Biochemist: Our target is YehT, a two-component response-regulatory protein from Enterobacteriaceae, possibly just one domain of it. The binder is an 86-residue minibinder.
Target sequence: MRQERSKQDVSLLPENQQALKFIPCTGHSRIYLLQMKDVAFVSSRMSGVYVTSHEGKEGFTELTLRTLESRTPLLRCHRQYLVNLAHLQEIRLEDNGQAELILRNGLTVPVSRRYLKSLKEAIGL
Starting binder: SEEEEELESDLDEEDLEEDEEEDKEFLEEMKQNLLFIKESLKNMPESEREKMWRKAMKRYKDQFEDFFPGDEASYEEFEKFMKELQ

Predicted starting complex, target first:
């Protein structure tokens, strides 16, 4: 039942193949273009999709996680989060099987168990 | 030698059950947030309530696809909930 999902998703998805070099963001009193190298992670909450820079500044984007996932190098690590591996410092594993990402700027990002395997593969494990 | 690898032996099955519980809890949270938004819109003029509600529904539909990509059955149930919330 679920195995045919990926083929159907591919046939419906690709409208835009061009990789995004920046994410348009709205912050306090400004609109700015955040370069991919400066993106630390993206979080989706009920109020919207937020992009956090490597400096820790947060901005709103009108792009969806699906669009960002398909058009940027960001990796899905949680149902609500995408992470930039360029800013990943540590994957912390707890005895209870939970994991979290520690970024170079000290921020943490949660990891869902369903994504942990692909994340480890992405860093060469 | 020993193969003391506790975290590898049974985690897949238990991980799947925990993910399903998290999915149910998150879906319920989305429903509660939508109810909260509907209640908040009561303070607006009626003509603006419908416009704002339609925008909220579109936003939640997009977020549902981000949260549960490709889950058509869950989407249909969520959309039914949204219609009944009218």
């Amino acid at each position: 039942m679920r195995q045919e999902r990926s083929k159907q998703d591919v046939s419906l998805l690709p409208e835009n193949q061009q990789a995004l070099k920046f994410i348009p963001c709205t912050g306090h009193s400004r609109i700015y273009l955040l370069q991919m190298k400066d993106v630390a992670f993206v979080s989706s909450r009920m109020s919207g999709v937020y992009v956090t820079s490597h400096e820790g500044k947060e901005g709103f984007t009108e792009l969806t996680l699906r669009t960002l996932e398909s058009r940027t190098p960001l990796l899905r690590c949680h149902r609500q989060y995408l992470v930039n591996l360029a800013h990943l410092q540590e994957i912390r594993l707890e005895d209870n099987g939970q994991a979290e990402l520690i970024l170079r700027n000290g921020l943490t990002v949660p990891v869902s168990r369903r994504y942990l395997k692909s994340l480890k593969e992405a860093i060469g494990l | 030698s020993e193969e003391e690898e506790e975290l590898e032996s049974d985690l897949d099955e238990e991980d799947l059950e925990e993910d399903e519980e998290e999915d149910k809890e998150f879906l319920e949270e989305m429903k509660q947030n939508l109810l909260f938004i509907k209640e908040s819109l009561k303070n607006m003029p009626e003509s603006e309530r419908e416009k704002m509600w339609r925008k909220a529904m579109k936003r939640y539909k997009d977020q549902f696809e981000d949260f549960f990509p490709g889950d058509e059955a869950s989407y249909e149930e969520f959309e039914k909930f949204m219609k009944e919330l009218q």
How does the starting design sit on the target?

Structural biologist: Nothing here has been tested at the bench; the poses and the effects on binding are all a model's predictions. In the model, two binder helices do most of the work. On helix 1, D15 and E18 form salt bridges with target R113, D19 with target R114, and D23 with target R79 and R114. Further along, F26, M30 and N33 rest against target M46, and F26 also covers R79 and Q80. On helix 2, R59, Y60 and Q63 sit around target R45, M46 and S47, D66 holds the stretch from T64 to R66 and reaches R76, and F67 and F68 lie against R79. The baseline is always the best design so far.

Biochemist: I am working through a panel of designs and would appreciate your view. The first candidate is L7->F, in a loop where L7 has no steady contact. Is it predicted to make the binder stick better?

Structural biologist: No, predicted binding stays roughly where it was, so the baseline is unchanged. F7 only grazes target K117. A larger ring probably gains little where there is so little surface to cover.

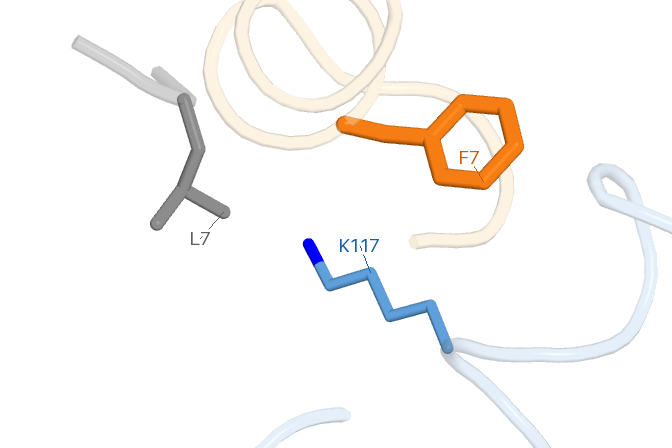
Close-up of L7->F near target K117, with the old side chain in gray, the new one in orange and the target in blue. In every panel, a dashed line is a polar contact in that particular model; the text follows the consensus of the predictions, so the two can differ.

Biochemist: Next is a triple edit: D19->L, D66->W and G70->R. D19 pairs with target R114. D66 touches T64 and L65, bonds to the backbone of L65 and R66, forms a salt bridge with R66, and uses its own backbone to reach R76. G70 touches nothing steadily. Is this a predicted gain-of-affinity candidate?

Structural biologist: No, it is predicted to reduce affinity, and the baseline stays. The model gives no trustworthy pose, so the new contacts are unknown. Two acids that face arginines are gone, which plausibly hurts, but the three edits can't be separated.

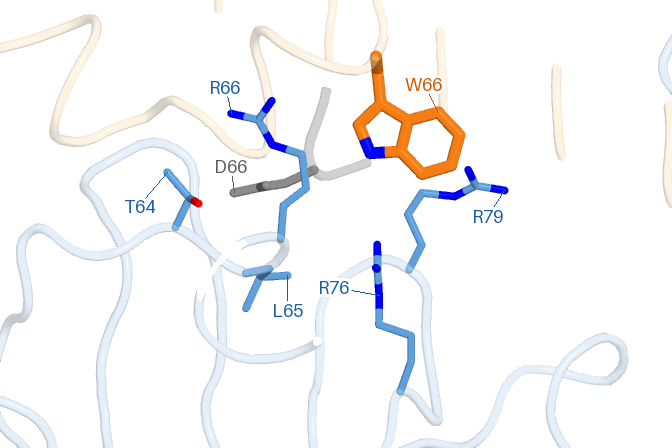
Close-up of D66->W, with target T64, L65, R66, R76 and R79.

Biochemist: Please let me know whether D15->S, E22->M and M30->L together tend to improve or spoil predicted binding. D15 has a salt bridge with target R113, M30 rests on target M46, and E22 has no steady partner.

Structural biologist: The prediction is that they tend to spoil it, so none is kept. No reliable pose comes with this candidate. Serine has no charge to offer R113, which may be part of the cost, though the other two edits could share the blame.

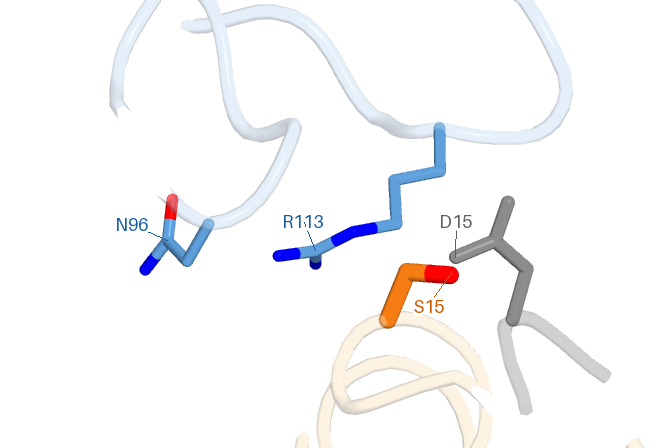
Close-up of D15->S, with target N96 and R113.

Biochemist: Does R59->E show enhanced predicted affinity over the baseline? The R59 side chain hydrogen-bonds to the backbone of target S47.

Structural biologist: No, it is predicted to be comparable, and R59 stays. The model is unsure where E59 goes. Since even a reversed charge changes so little, that one hydrogen bond probably contributes little.

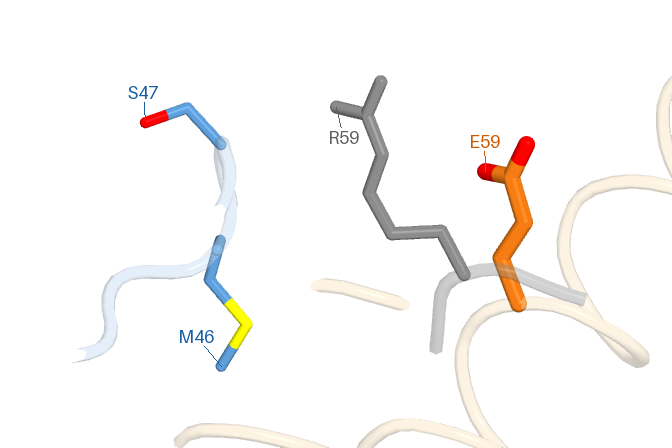
Close-up of R59->E, with target M46 and S47.

Biochemist: Is the interaction likely to be reinforced by Y60->Q? Y60 lies against target M46.

Structural biologist: Yes, it is predicted to be reinforced, and Q60 enters the baseline. Q60 itself only brushes M46. Elsewhere, E65 gains a salt bridge with target R66, while E18 loses its packing on R113. The tyrosine's bulk may simply not have been needed here, but the contacts don't fully explain the gain.

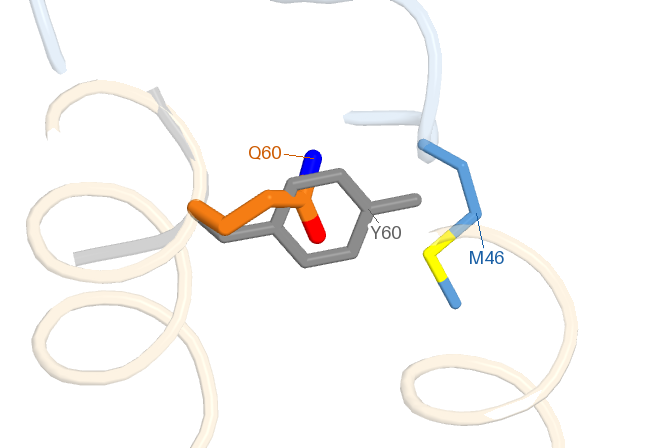
Close-up of Y60->Q beside target M46.

Biochemist: Would R59->Y leave the binder binding any differently from the baseline? R59 now makes only slight contact with target S47.

Structural biologist: Yes, more weakly, according to the prediction, so R59 stays. Y59 grazes M46, S47, G48 and V49, and D10 picks up a salt bridge with target K117, but D19 loses one with R113. Light contact with more residues does not amount to a better fit, and the contacts alone don't settle why it falls.

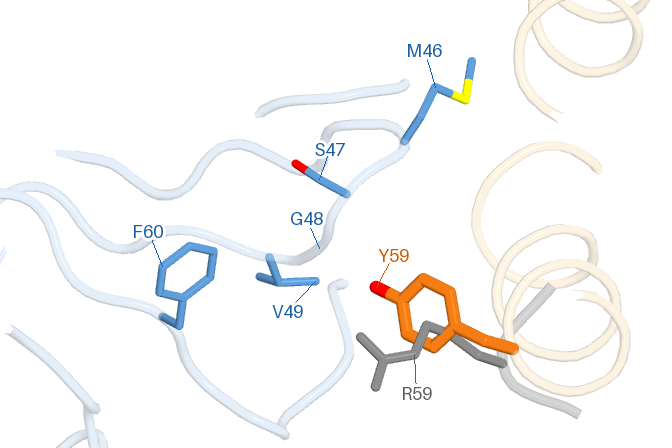
Close-up of R59->Y, with target M46, S47, G48 and V49.

Biochemist: Now D15->Y, Q63->Y and F67->W. D15 packs on target R113, and the Q63 side chain bonds to the backbone of R45. F67 covers S44, R79 and Q80, and its backbone bonds to R79. Is this candidate predicted to stick better?

Structural biologist: No, it is predicted to make binding worse, and the baseline holds. The model can't place the new side chains with confidence. All three are bulky aromatics, so crowding is a fair guess, and D15 also gives up its negative charge. Which edit matters most is unknown.

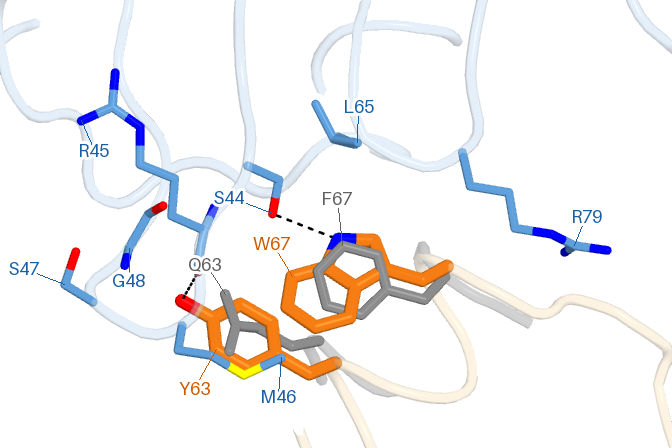
Close-up of Q63->Y and F67->W, with target S44, R45, M46 and R79 among the residues drawn.

Biochemist: Is F26->P a gain-of-affinity substitution in the model? F26 packs on target M46, R79 and Q80 from helix 1.

Structural biologist: No, the predicted loss of affinity is large, and F26 stays. No dependable pose survives. Proline tends to break helices and it also removes the aromatic ring, so both the scaffold and the contact probably suffer.

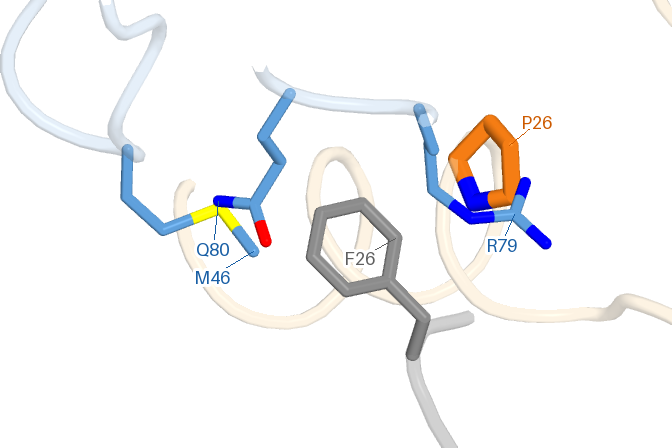
Close-up of F26->P, with target M46, R79 and Q80.

Biochemist: I'd like to know whether D23->G, E29->D and D62->F tend to improve or spoil predicted binding. D23 bridges target R79 and R114, E29 lightly touches M46, and D62 lightly touches R66.

Structural biologist: They tend to spoil it, the model predicts, so the baseline is unchanged. The new contacts can't be read with any certainty. Glycine drops the charge facing two arginines and loosens a helix, a plausible cost, but the other edits are not ruled out.

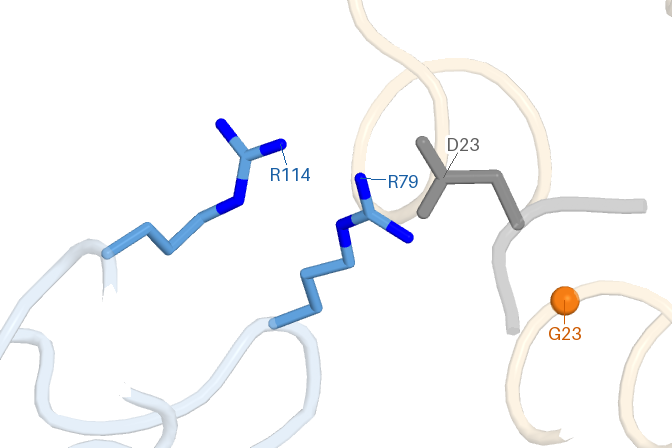
Close-up of D23->G, with target R79 and R114.

Biochemist: Does F68->H show enhanced predicted affinity over the baseline? F68 packs on target R79.

Structural biologist: No, it is predicted to be greatly diminished, and F68 stays. The model loses its grip on the pose. As the only edit, this one takes the blame: histidine is smaller and more polar, so it probably replaces a greasy contact poorly.

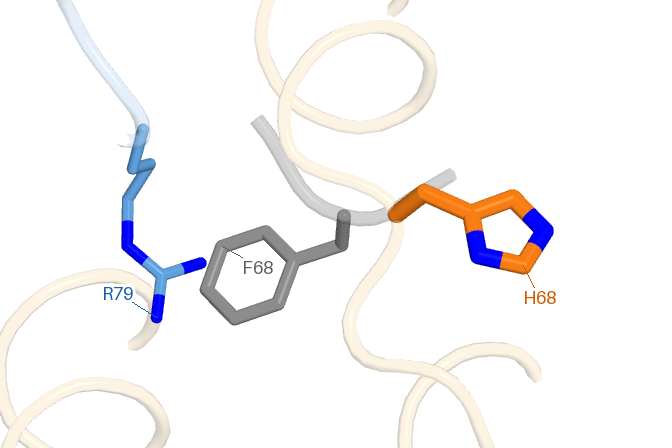
Close-up of F68->H beside target R79.

Biochemist: Is the interaction likely to be reinforced by three tyrosines, E18->Y, F26->Y and M30->Y? E18 has a salt bridge with target R113, F26 covers M46, R79 and Q80, and M30 rests on M46.

Structural biologist: No, it is predicted to be badly undermined, and none is carried forward. Again there is no pose to trust. The set removes a charge that faces an arginine and puts polar hydroxyls where greasy side chains sat; either could hurt, and the candidate can't tell us which does.

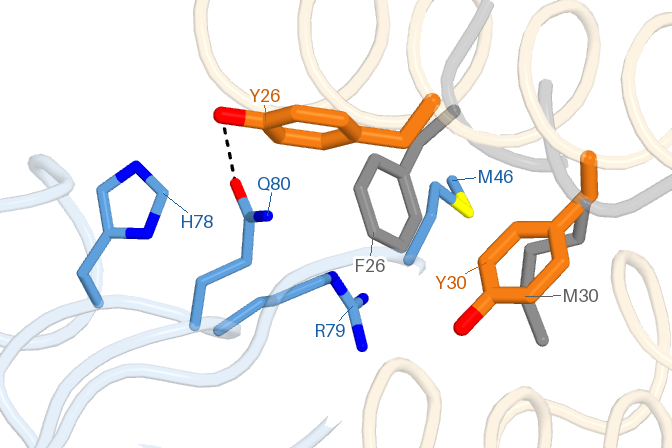
Close-up of F26->Y and M30->Y, with target M46, H78, R79 and Q80.

Biochemist: Would F26->Q leave the binder binding any differently from the baseline? It is the same F26, over target M46, R79 and Q80.

Structural biologist: Yes, more weakly, by prediction, so F26 remains. Where Q26 would settle is unclear. Glutamine is at home in a helix, so this loss points to the side chain itself: a polar one probably covers M46 less well than phenylalanine.

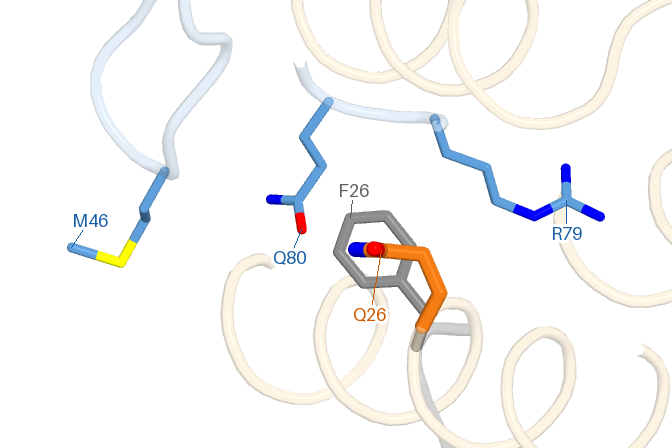
Close-up of F26->Q, with target M46, R79 and Q80.

Biochemist: Back to position 63, with Q63->R alone. The Q63 side chain bonds to the backbone of target R45. Is the binder predicted to stick better?

Structural biologist: Yes, the model predicts improved binding, and R63 joins the baseline. R63 keeps the bond to the R45 backbone, adds one to S44, and packs on R45 and M46. The pose shifts too: D19 and F36 gain contacts, while F26 and M30 lose theirs with M46. The longer side chain probably reaches more partners, though the shift may also contribute.

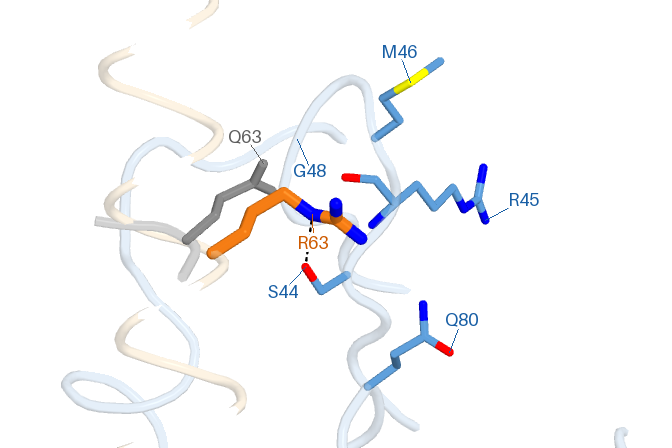
Close-up of Q63->R, with target S44, R45, M46, G48 and Q80.

Biochemist: Is the set E22->Q, D23->V and G70->D a predicted gain in affinity? E22 skims target S112 and R114, D23 has salt bridges with R79 and R114, and G70 touches nothing steadily.

Structural biologist: Yes, affinity is predicted to improve, and all three edits are carried forward. Q22 skims H78 and S112, V23 grazes R79, and D70 still touches nothing. The pose moves: D19 now pairs with R79, E14 pairs with R113, and the E18 side chain bonds to the R113 backbone. Neighboring acids seem to make up for the charge lost at 23, but the credit belongs to the set.

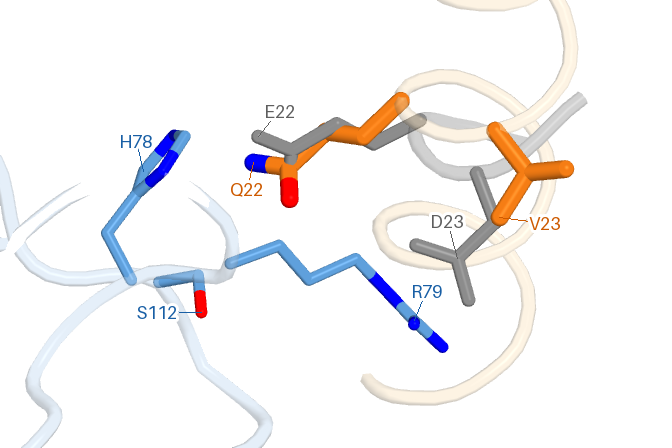
Close-up of E22->Q and D23->V, with target H78, R79 and S112.

Biochemist: Would E8->H, E18->I and E79->Y tend to improve or spoil predicted binding? E18 packs on target R113 and bonds to its backbone; E8 and E79 have no steady contacts.

Structural biologist: They are predicted to spoil it severely, so the baseline stays. The resulting pose is too uncertain to interpret. Isoleucine can neither pair with R113 nor hydrogen-bond through its side chain, which makes E18 the likeliest culprit, though not a proven one.

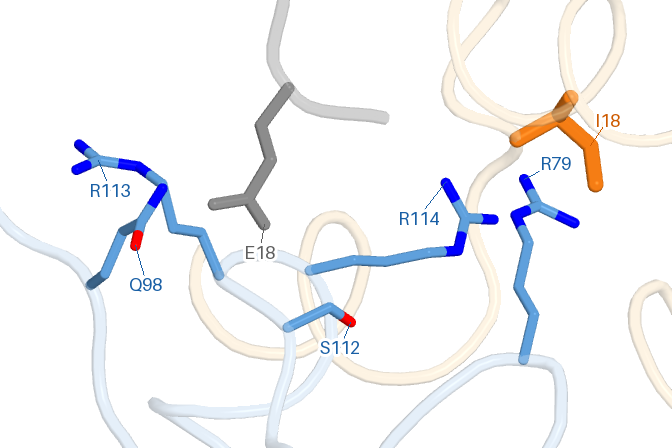
Close-up of E18->I, with target R79, Q98, S112, R113 and R114.

Biochemist: Does E65->D show enhanced predicted affinity over the baseline? E65 packs on target R66 and has a salt bridge with it.

Structural biologist: No, it is predicted to be comparable, and E65 stays. D65 still packs on R66 and bonds to it through its backbone, but the salt bridge is gone. The shorter acid probably reaches less far, and the remaining contacts seem to be enough.

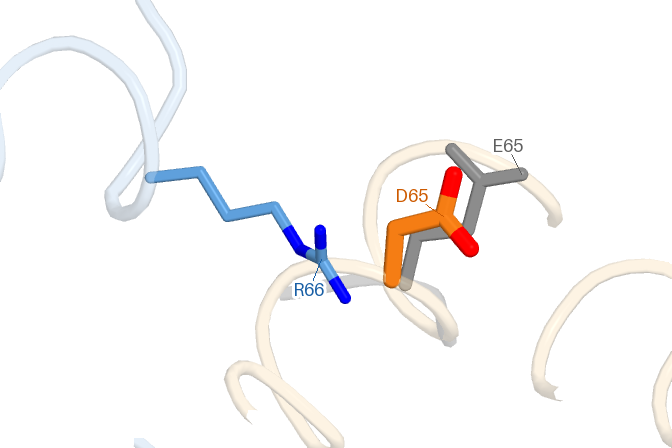
Close-up of E65->D beside target R66.

Biochemist: Is the interaction likely to be reinforced by N33->H, P69->E and D71->V? N33 packs on target M46, P69 packs on R76, and D71 has no steady contact.

Structural biologist: Yes, the model predicts reinforcement, and all three enter the baseline. The H33 side chain bonds to the M46 backbone and still packs there. E69 forms a salt bridge with R76, hydrogen-bonds to Y115, and uses its own backbone to reach R66. V71 touches nothing steadily. An acid beside R76 makes sense as a charge match, but no single edit is isolated.

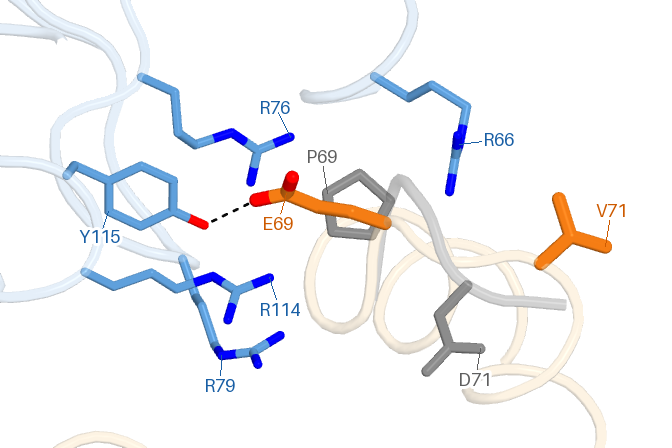
Close-up of P69->E and D71->V, with target R66, R76, R79, R114 and Y115.

Biochemist: Would E14->R, R63->Q and F68->E leave the binder binding any differently from the baseline? E14 has a salt bridge with target R113, R63 hydrogen-bonds to S44, and F68 lightly touches R79.

Structural biologist: Yes, far more weakly, the model predicts, so all three are dropped. R14 sits close to R113 with the same charge. Q63 bonds to S44 and the R45 backbone, and E68 even gains a salt bridge with R79, while E69 loses its hydrogen bond to Y115 and its packing on R76. Repulsion at R113 is a likely part of the loss, though the edits came together.

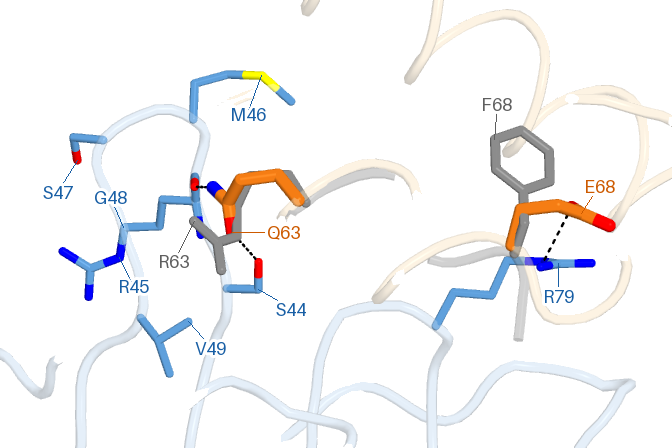
Close-up of R63->Q and F68->E, with target S44, R45, M46 and R79 among the residues drawn.

Biochemist: So which design comes out on top?

Structural biologist: The baseline carrying Y60->Q, Q63->R, E22->Q, D23->V, G70->D, N33->H, P69->E and D71->V. It is predicted to bind far better than the start, and its modelled interface is confident.
Best design: SEEEEELESDLDEEDLEEDEEQVKEFLEEMKQHLLFIKESLKNMPESEREKMWRKAMKRQKDRFEDFFEDVEASYEEFEKFMKELQ

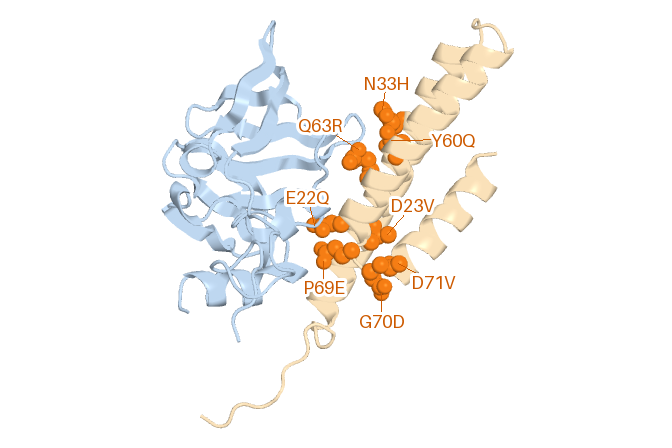
The whole final complex, with the target in pale blue, the binder in pale orange and the side chains that differ from the start as orange spheres.

Biochemist: What does this target want from a binder?

Structural biologist: The predictions favor acids on helix 1 facing the target's arginines. In the final model, E14, D15 and E18 meet R113, and D19 pairs with R79 and R114. Every candidate that replaced one of these acids fell, though always alongside other edits. Position 23 is more forgiving: valine was tolerated within a winning set, while glycine was part of a losing one.

Around target M46, they favor a greasy, helix-friendly side chain at 26. Proline and glutamine each failed there alone, and tyrosine failed in company. Keep M30 as well, with less certainty, since its edits were never isolated. Phenylalanine at 68 also looks important: histidine alone was very costly, and glutamate was in a losing set despite its new salt bridge.

On helix 2, glutamine suits 60 and arginine suits 63, each on the evidence of a single edit. D66 has a dense set of contacts worth keeping, and E69 gives R76 an acidic partner, but both rest on combined edits. Positions 59 and 65 offer little: glutamate at 59 and aspartate at 65 changed almost nothing, though tyrosine at 59 hurt.

What the predictions advise against, then, is proline within helix 1, polar replacements for F26 or F68 and, less certainly, positive charge near R113. And a new contact in the model is no guarantee of a better predicted binder.